# Editing a minibinder against a propanediol dehydratase reactivation factor

The target is the small subunit of the propanediol dehydratase reactivation factor from Vagococcus, or possibly one domain of it.

Target sequence: MVSRPTIYITKMTPSIDIKYLLYGMEEEGIPSEIRGTTQKELIKAAYEQALKSPLAVGIAIDEKQAVLHYKNLPEEEPLFMVENKRETMMTLGKNAARLVKGIPFKLDV

Starting binder sequence: DEEEELSEEELAEVREEEGSAYQKEFPEFGSLRAVAARLLAQYSRSQLKRILKVRRGRRSNPAFAAYAQ

Modelled complex:
């Protein structure tokens, strides 16, 4: 039995707290996997993860921002780039899962 | 004016495909025109083009069958 395909996530430094991102994806029911990177630039790291993910969705996070990317986009043009704050990370996680499910993204209030 | 302009076909896709789905998810917006206006307020033109490209790519990716709803 093959495992379910996952969204790939990378942290630019190991200490970055991503629990709100994970909560958002878990609430929407899409599994994810944390992976390492050798990329030094946030957008490049997100794109690397999108290329590797069987779902073609990659996320990279640093202390200030998070990037959600997709394999079929130009590398320098990610889908979403948001601040690394609790509520925005929760929404980003939900929207990554909603991308996979093909349903509307959560909008800002 | 924006850095990148949506084609007429892309504008129609935003109104009909994204708008219909968002109208169901967020019925308080009412009309398709109101939903389209909200999306254009939320996202830049270039971001909307990227959203549409993601939607098209998703339709062709068999891995997403694992999460069909």
């Amino acid at each position: 039995m093959v495992s379910r395909p996952t969204i790939y996530i990378t942290k630019m430094t190991p200490s970055i707290d991503i629990k709100y991102l994970l909560y958002g994806m878990e609430e929407e029911g899409i599994p994810s996997e944390i992976r390492g990177t050798t990329q030094k630039e946030l957008i490049k790291a997100a794109y690397e993860q999108a290329l590797k993910s069987p779902l073609a969705v990659g996320i990279a996070i640093d202390e200030k921002q998070a990037v959600l990317h997709y394999k079929n986009l130009p590398e320098e043009e990610p889908l979403f780039m948001v601040e690394n704050k609790r509520e925005t990370m929760m929404t980003l996680g939900k929207n990554a899962a909603r991308l996979v499910k093909g349903i509307p993204f959560k909008l800002d209030v | 004016d924006e850095e990148e302009e949506l084609s007429e076909e892309e504008l129609a896709e935003v109104r009909e495909e994204e708008g219909s789905a968002y109208q169901k998810e967020f019925p308080e917006f009412g009309s398709l025109r109101a939903v389209a206006a909200r999306l254009l307020a939320q996202y830049s033109r270039s971001q909307l083009k990227r959203i549409l490209k993601v939607r098209r790519g998703r339709r062709s990716n068999p891995a997403f069958a694992a999460y069909a709803q």

All structures and binding outcomes here were predicted by computer, and none was measured.

## 1. Positions 25, 26 and 51

The first mutant changed the binder's E to D at position 25, F to M at position 26 and I to V at position 51. It ranked worse than the starting design. Originally, E25 in helix 1 formed a salt bridge with target R98 and touched P104, loop residue F26 lay against target K106, and I51 in helix 3 met target L79 and F105. Smaller side chains may have fallen short of these partners, but the mutant could not be placed reliably.

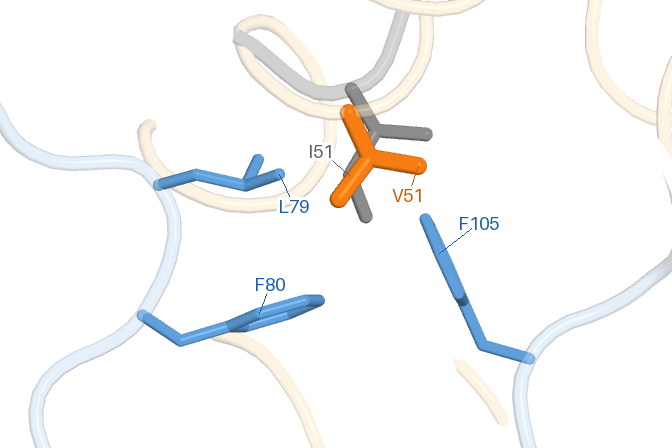
I to V at position 51 near target L79, F80 and F105, with the old side chain gray, the new one orange and target residues blue. Only one of the repeated predictions is pictured each time, with dashes for its possible hydrogen bonds; some don't hold up in repeat predictions, and the text doesn't count them.

## 2. Position 57

G to A at position 57 was predicted to be beneficial and was carried forward. In helix 3, glycine had only grazed target Y70 and N72, whereas alanine rested against both. The added methyl probably filled a small gap and may have steadied the helix. Binder F26 also gained target P104 and F105, although binder R58 lost a backbone hydrogen bond to target Y70.

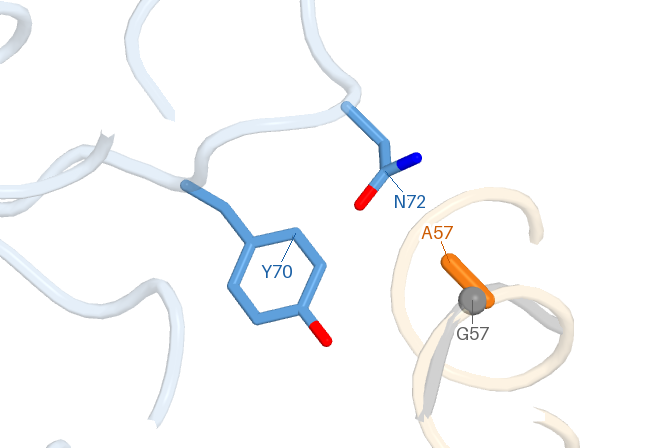
G to A at position 57, with target Y70 and N72.

## 3. Positions 3, 43 and 55

Combining E to D at position 3, Y to F at position 43 and R to M at position 55 ranked worse than the best design so far. Position 3 made no lasting contact, and loop position 43 still met target F80 and L107. In helix 3, methionine kept target F105 and added L99, but gave up arginine's hydrogen bond to the I103 backbone. Binder F26 also lost target P104, F105 and K106, which may have contributed.

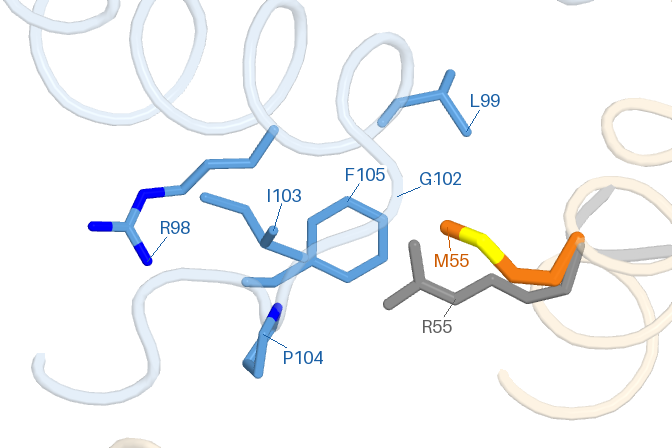
R to M at position 55, with target R98, L99 and G102 through F105.

## 4. Positions 54 and 55

V to A at position 54 with R to M at position 55 was predicted to be strongly deleterious. Binder V54 had nestled among target Y70, L73, L79 and L99, so alanine removed nonpolar bulk beside an edit that removed a hydrogen bond donor. No dependable binding arrangement emerged to show which mattered.

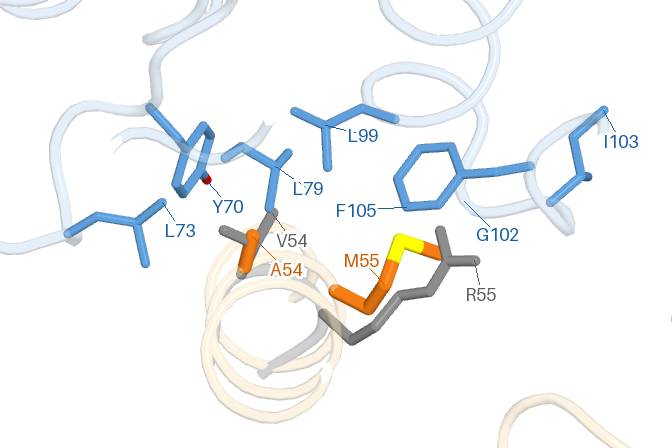
V to A at position 54 and R to M at position 55, with target Y70, L73, L79, L99 and F105 among the residues drawn.

## 5. Positions 38 and 55

Pairing R to Q at position 38 with R to M at position 55 ranked far worse. Binder R38, in helix 2, had no persistent contact in the best design so far, while R55 touched target F105 and bonded to the I103 backbone. The mutant's placement was too uncertain for contacts to explain the drop.

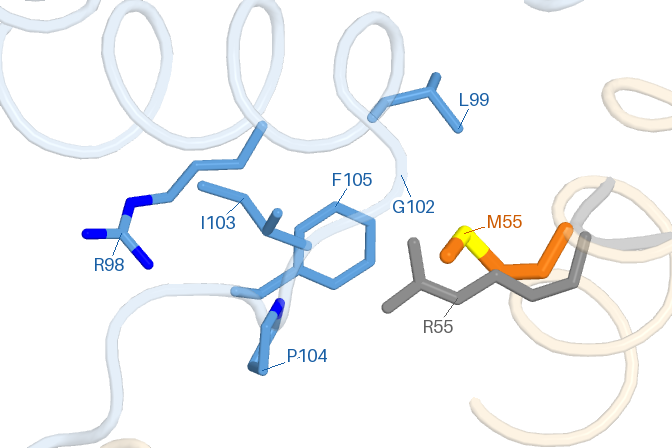
R to M at position 55, near target R98, L99 and G102 through F105.

## 6. Positions 43, 55 and 64

Y to F at position 43, R to M at position 55 and F to L at position 64 were together predicted to be neutral, and were not kept. Binder F43 retained target F80 and L107, M55 touched only target G102, and loop residue L64 kept target V100 but left L55 and Y70. New hydrogen bonds from binder R38 and N61 to the backbones of target D108 and P54, respectively, may have offset the losses.

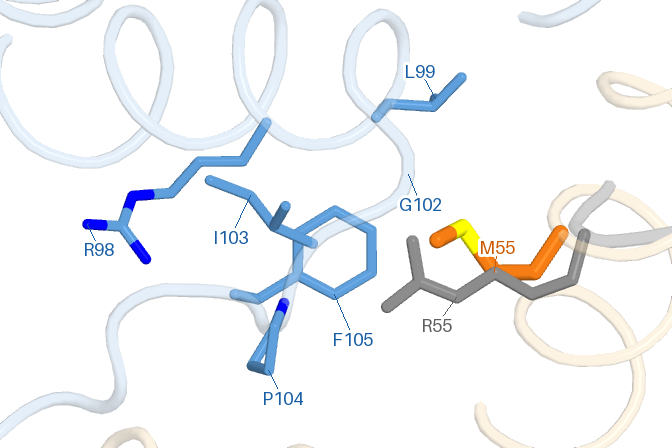
R to M at position 55, beside target R98, L99 and G102 through F105.

## 7. Positions 3 and 64

The mutant with E to D at position 3 and F to L at position 64 ranked better and became the best design so far. Binder D3 stayed clear of the target, and leucine kept target L55 and V100 while giving up Y70. Binder Q47 gained target F80, but binder R50 lost its salt bridge to target E77. These exchanges did not clearly explain the gain.

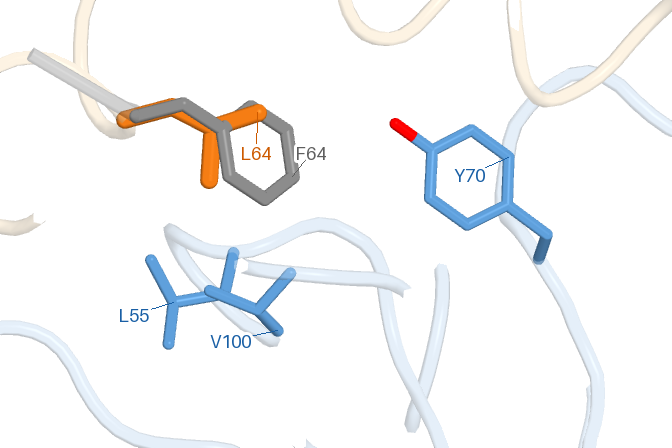
F to L at position 64, with target L55, Y70 and V100.

## 8. Positions 38, 43 and 54

R to Q at position 38, Y to F at position 43 and V to A at position 54 ranked far worse. Binder R38 had been touching target L107 and bonding to the D108 backbone, and glutamine did neither here. Binder F43 held its contacts, but A54 kept only target Y70, losing L73, L79 and L99. Loosening both regions together may have been too costly in this sequence.

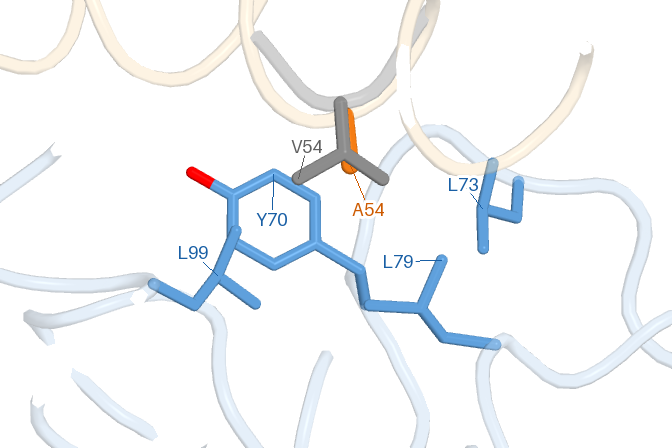
V to A at position 54, with target Y70, L73, L79 and L99.

## 9. Positions 7, 20 and 36

S to T at position 7, S to P at position 20 and A to V at position 36 were predicted to be beneficial, and all were retained. These positions, in a loop, helix 1 and helix 2 respectively, had no stable target contact before or after, and binder Q47 lost target F80. The contacts offered no explanation, though an effect on the binder's own fold was possible.

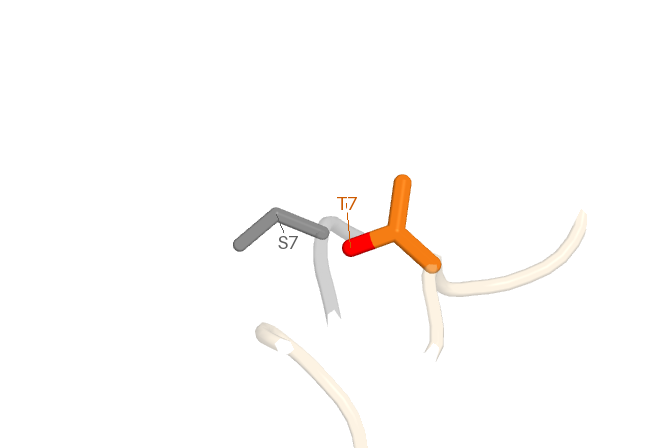
S to T at position 7, with no target residue close enough to draw.

## 10. Positions 25, 58 and 68

Changing E to I at position 25, R to E at position 58 and A to L at position 68 was predicted to be strongly deleterious. Binder I25 kept target P104 but could not form the R98 salt bridge. In helix 3, R58 had bonded to the backbones of target L99, V100 and K101 at a helix end, where exposed carbonyls generally favor a positive donor. Glutamate only touched target Y70. Binder L68's new contact with target K101 apparently could not compensate.

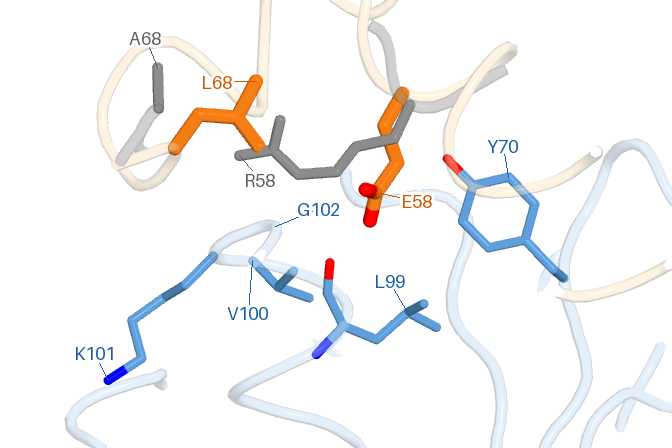
R to E at position 58 and A to L at position 68, with target Y70 and L99 through G102.

## 11. Positions 38, 54 and 55

R to Q at position 38, V to A at position 54 and R to M at position 55 ranked better, giving a new best design so far. This time binder Q38 preserved arginine's contacts with target L107 and the D108 backbone. Binder A54 kept target L73 and L79, and M55 lay against target G102 and F105 without the I103 bond. Binder Y22, F26 and Q42 gained contacts along target F105 to L107, while Y43 lost target F80 and L107.

Every pair of these edits had appeared in a mutant that ranked far worse. Their effects therefore seemed to depend on one another or on the edits retained meanwhile.

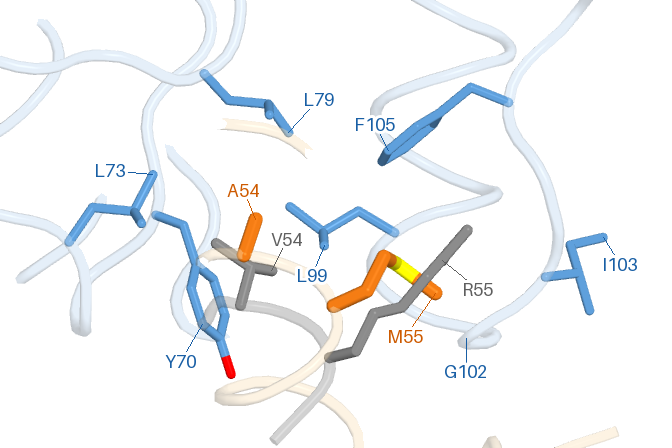
V to A at position 54 and R to M at position 55, with target Y70, L73, L79, L99, G102, I103 and F105.

## 12. Position 55

On its own, M to L at position 55 ranked far worse. Leucine kept target F105 but lost G102, and binder Y22 and R50 stopped resting against target F105 and P78, respectively. Since both side chains are nonpolar, shape was the likelier cause: branched leucine may not have reached where flexible methionine could.

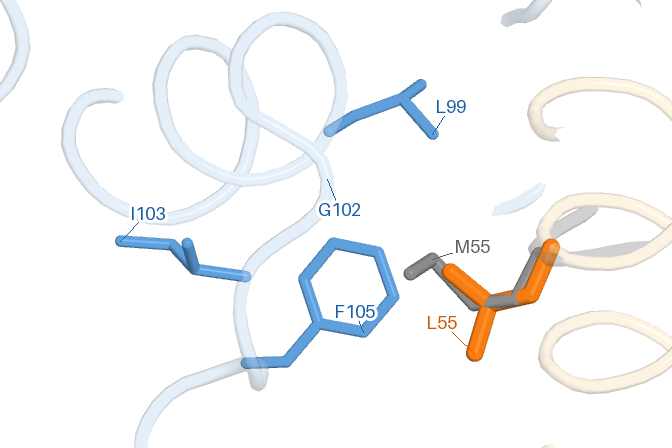
M to L at position 55, with target L99, G102, I103 and F105.

## 13. Positions 29, 50 and 64

The prediction for F to Y at position 29, R to T at position 50 and L to F at position 64 was strongly deleterious. Loop residue Y29 kept target L107 but lost V109. In helix 3, threonine met target L73 and L79, abandoning arginine's contacts with E77 and P78, including a backbone hydrogen bond. Binder F64 touched more of the target than leucine had, so extra contact alone did not ensure a better rank.

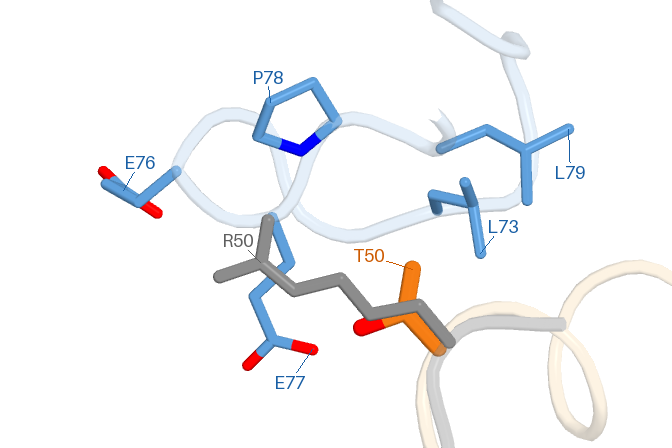
R to T at position 50, with target L73 and E76 through L79.

## 14. Positions 21 and 38

A to L at position 21 with Q to R at position 38 ranked about the same and was not adopted. In helix 1, leucine touched target P104 just as alanine had. Arginine matched glutamine's contacts with target L107 and the D108 backbone, suggesting that either hydrogen bond donor could serve here.

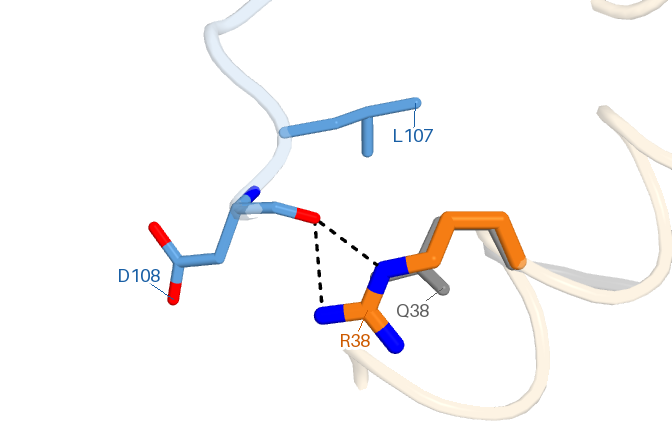
Q to R at position 38, with target L107 and D108.

## 15. Positions 38 and 55

Q to Y at position 38 plus M to Q at position 55 ranked far worse. Tyrosine maintained the contacts with target L107 and D108, but glutamine only skimmed target L99, G102, I103 and F105. Its polar amide may have replaced methionine's nonpolar tip poorly, although the edits were not separated. Binder F26 and Q42 also lost target K106.

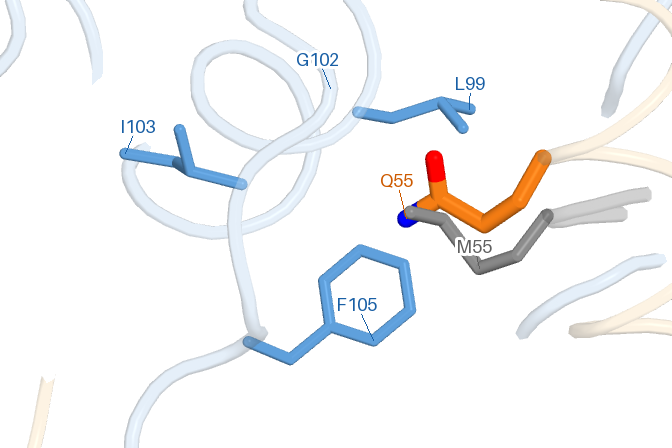
M to Q at position 55, with target L99, G102, I103 and F105.

## 16. Positions 22, 38 and 61

Y to T at position 22, Q to A at position 38 and N to D at position 61 were predicted to be highly deleterious. Binder Y22, in helix 1, had covered target P104, F105 and L107 and bonded to the F105 backbone. Both T22 and A38 lost their hold, probably for lack of reach. Loop residue D61 kept a hydrogen bond to target Y70 and added N72, but the binder shifted and its E25 parted from target R98.

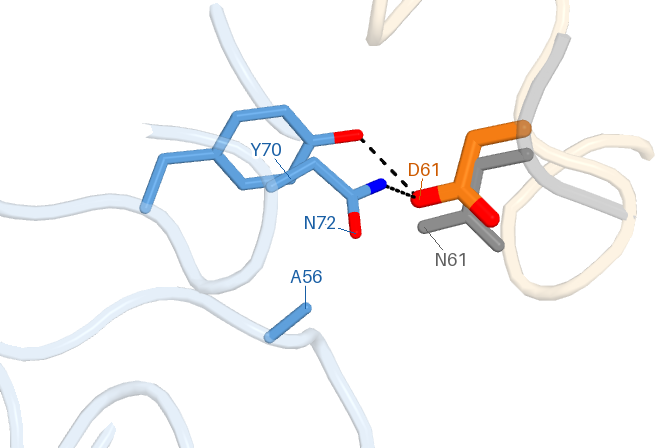
N to D at position 61, with target A56, Y70 and N72.

## 17. Positions 39, 68 and 69

The mutant carrying L to I at position 39, A to D at position 68 and Q to D at position 69 ranked worse. In helix 2, isoleucine still met target L107. At the binder's tail, D68 lost alanine's faint contact with target K101, and D69 only brushed target I103, losing glutamine's contact and backbone hydrogen bond with K101. Negative charge near that lysine apparently did not replace a close fit.

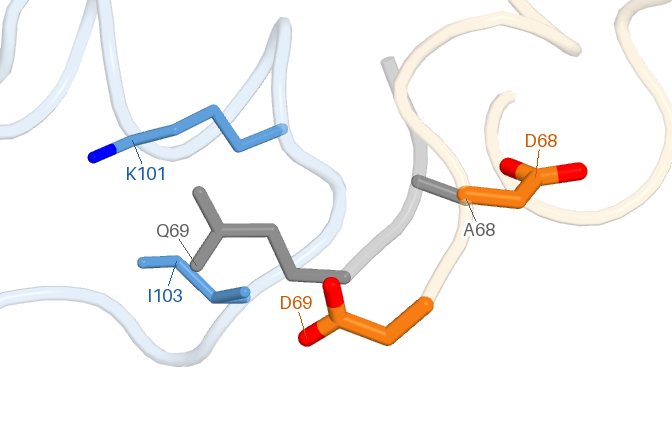
Q to D at position 69 and A to D at position 68, with target K101 and I103.

## 18. Position 50

R to F at position 50 ranked far worse, with no trustworthy placement on the target. Arginine had lain along target E77 and P78 and bonded to the P78 backbone. Phenylalanine, like threonine earlier, lacks its charge and long polar reach, which probably suited this acidic loop.

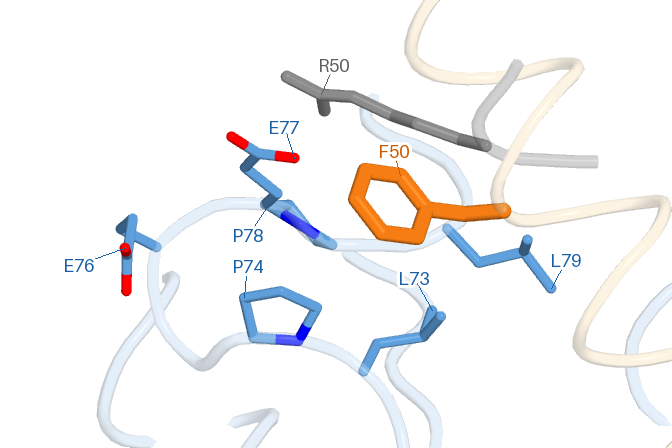
R to F at position 50, with target L73, P74 and E76 through L79.

## What the predictions favor

Mutant 11 was the best design overall, ranking far better than the start with a confidently predicted interface. It carried D3, T7, P20, V36, Q38, A54, M55, A57 and L64.

Final binder sequence: DEDEELTEEELAEVREEEGPAYQKEFPEFGSLRAVVAQLLAQYSRSQLKRILKAMRARRSNPALAAYAQ

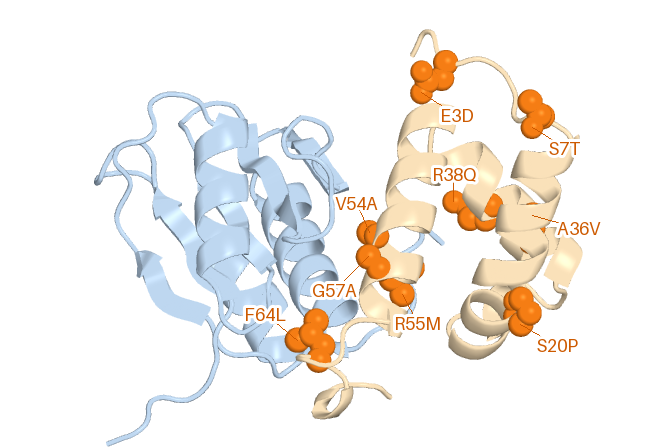
The final complex, with the target pale blue, the binder pale orange and side chains that differ from the start as orange spheres.

Along target P104 to V109, the predictions favor binder aromatics at 22, 26 and 29, with a hydrogen bond donor such as glutamine or arginine at 38 reaching the D108 backbone. Binder E25 supplies a negative partner for target R98.

On helix 3, they favor arginine at 50 for target E77 and P78, and at 58 for the backbone around target L99 and V100. Between them, small alanine at 57 suits target Y70, and methionine at 55 suits target G102 and F105. Methionine ranked better only alongside A54 and Q38, so those are best kept as a set.

The clearest things to avoid, each tested alone, are phenylalanine at 50, leucine at 55 and glycine at 57. With less certainty, because other edits accompanied them, the predictions also disfavor shrinking Y22, removing the charge at 25, reversing it at 58 and making the tail acidic.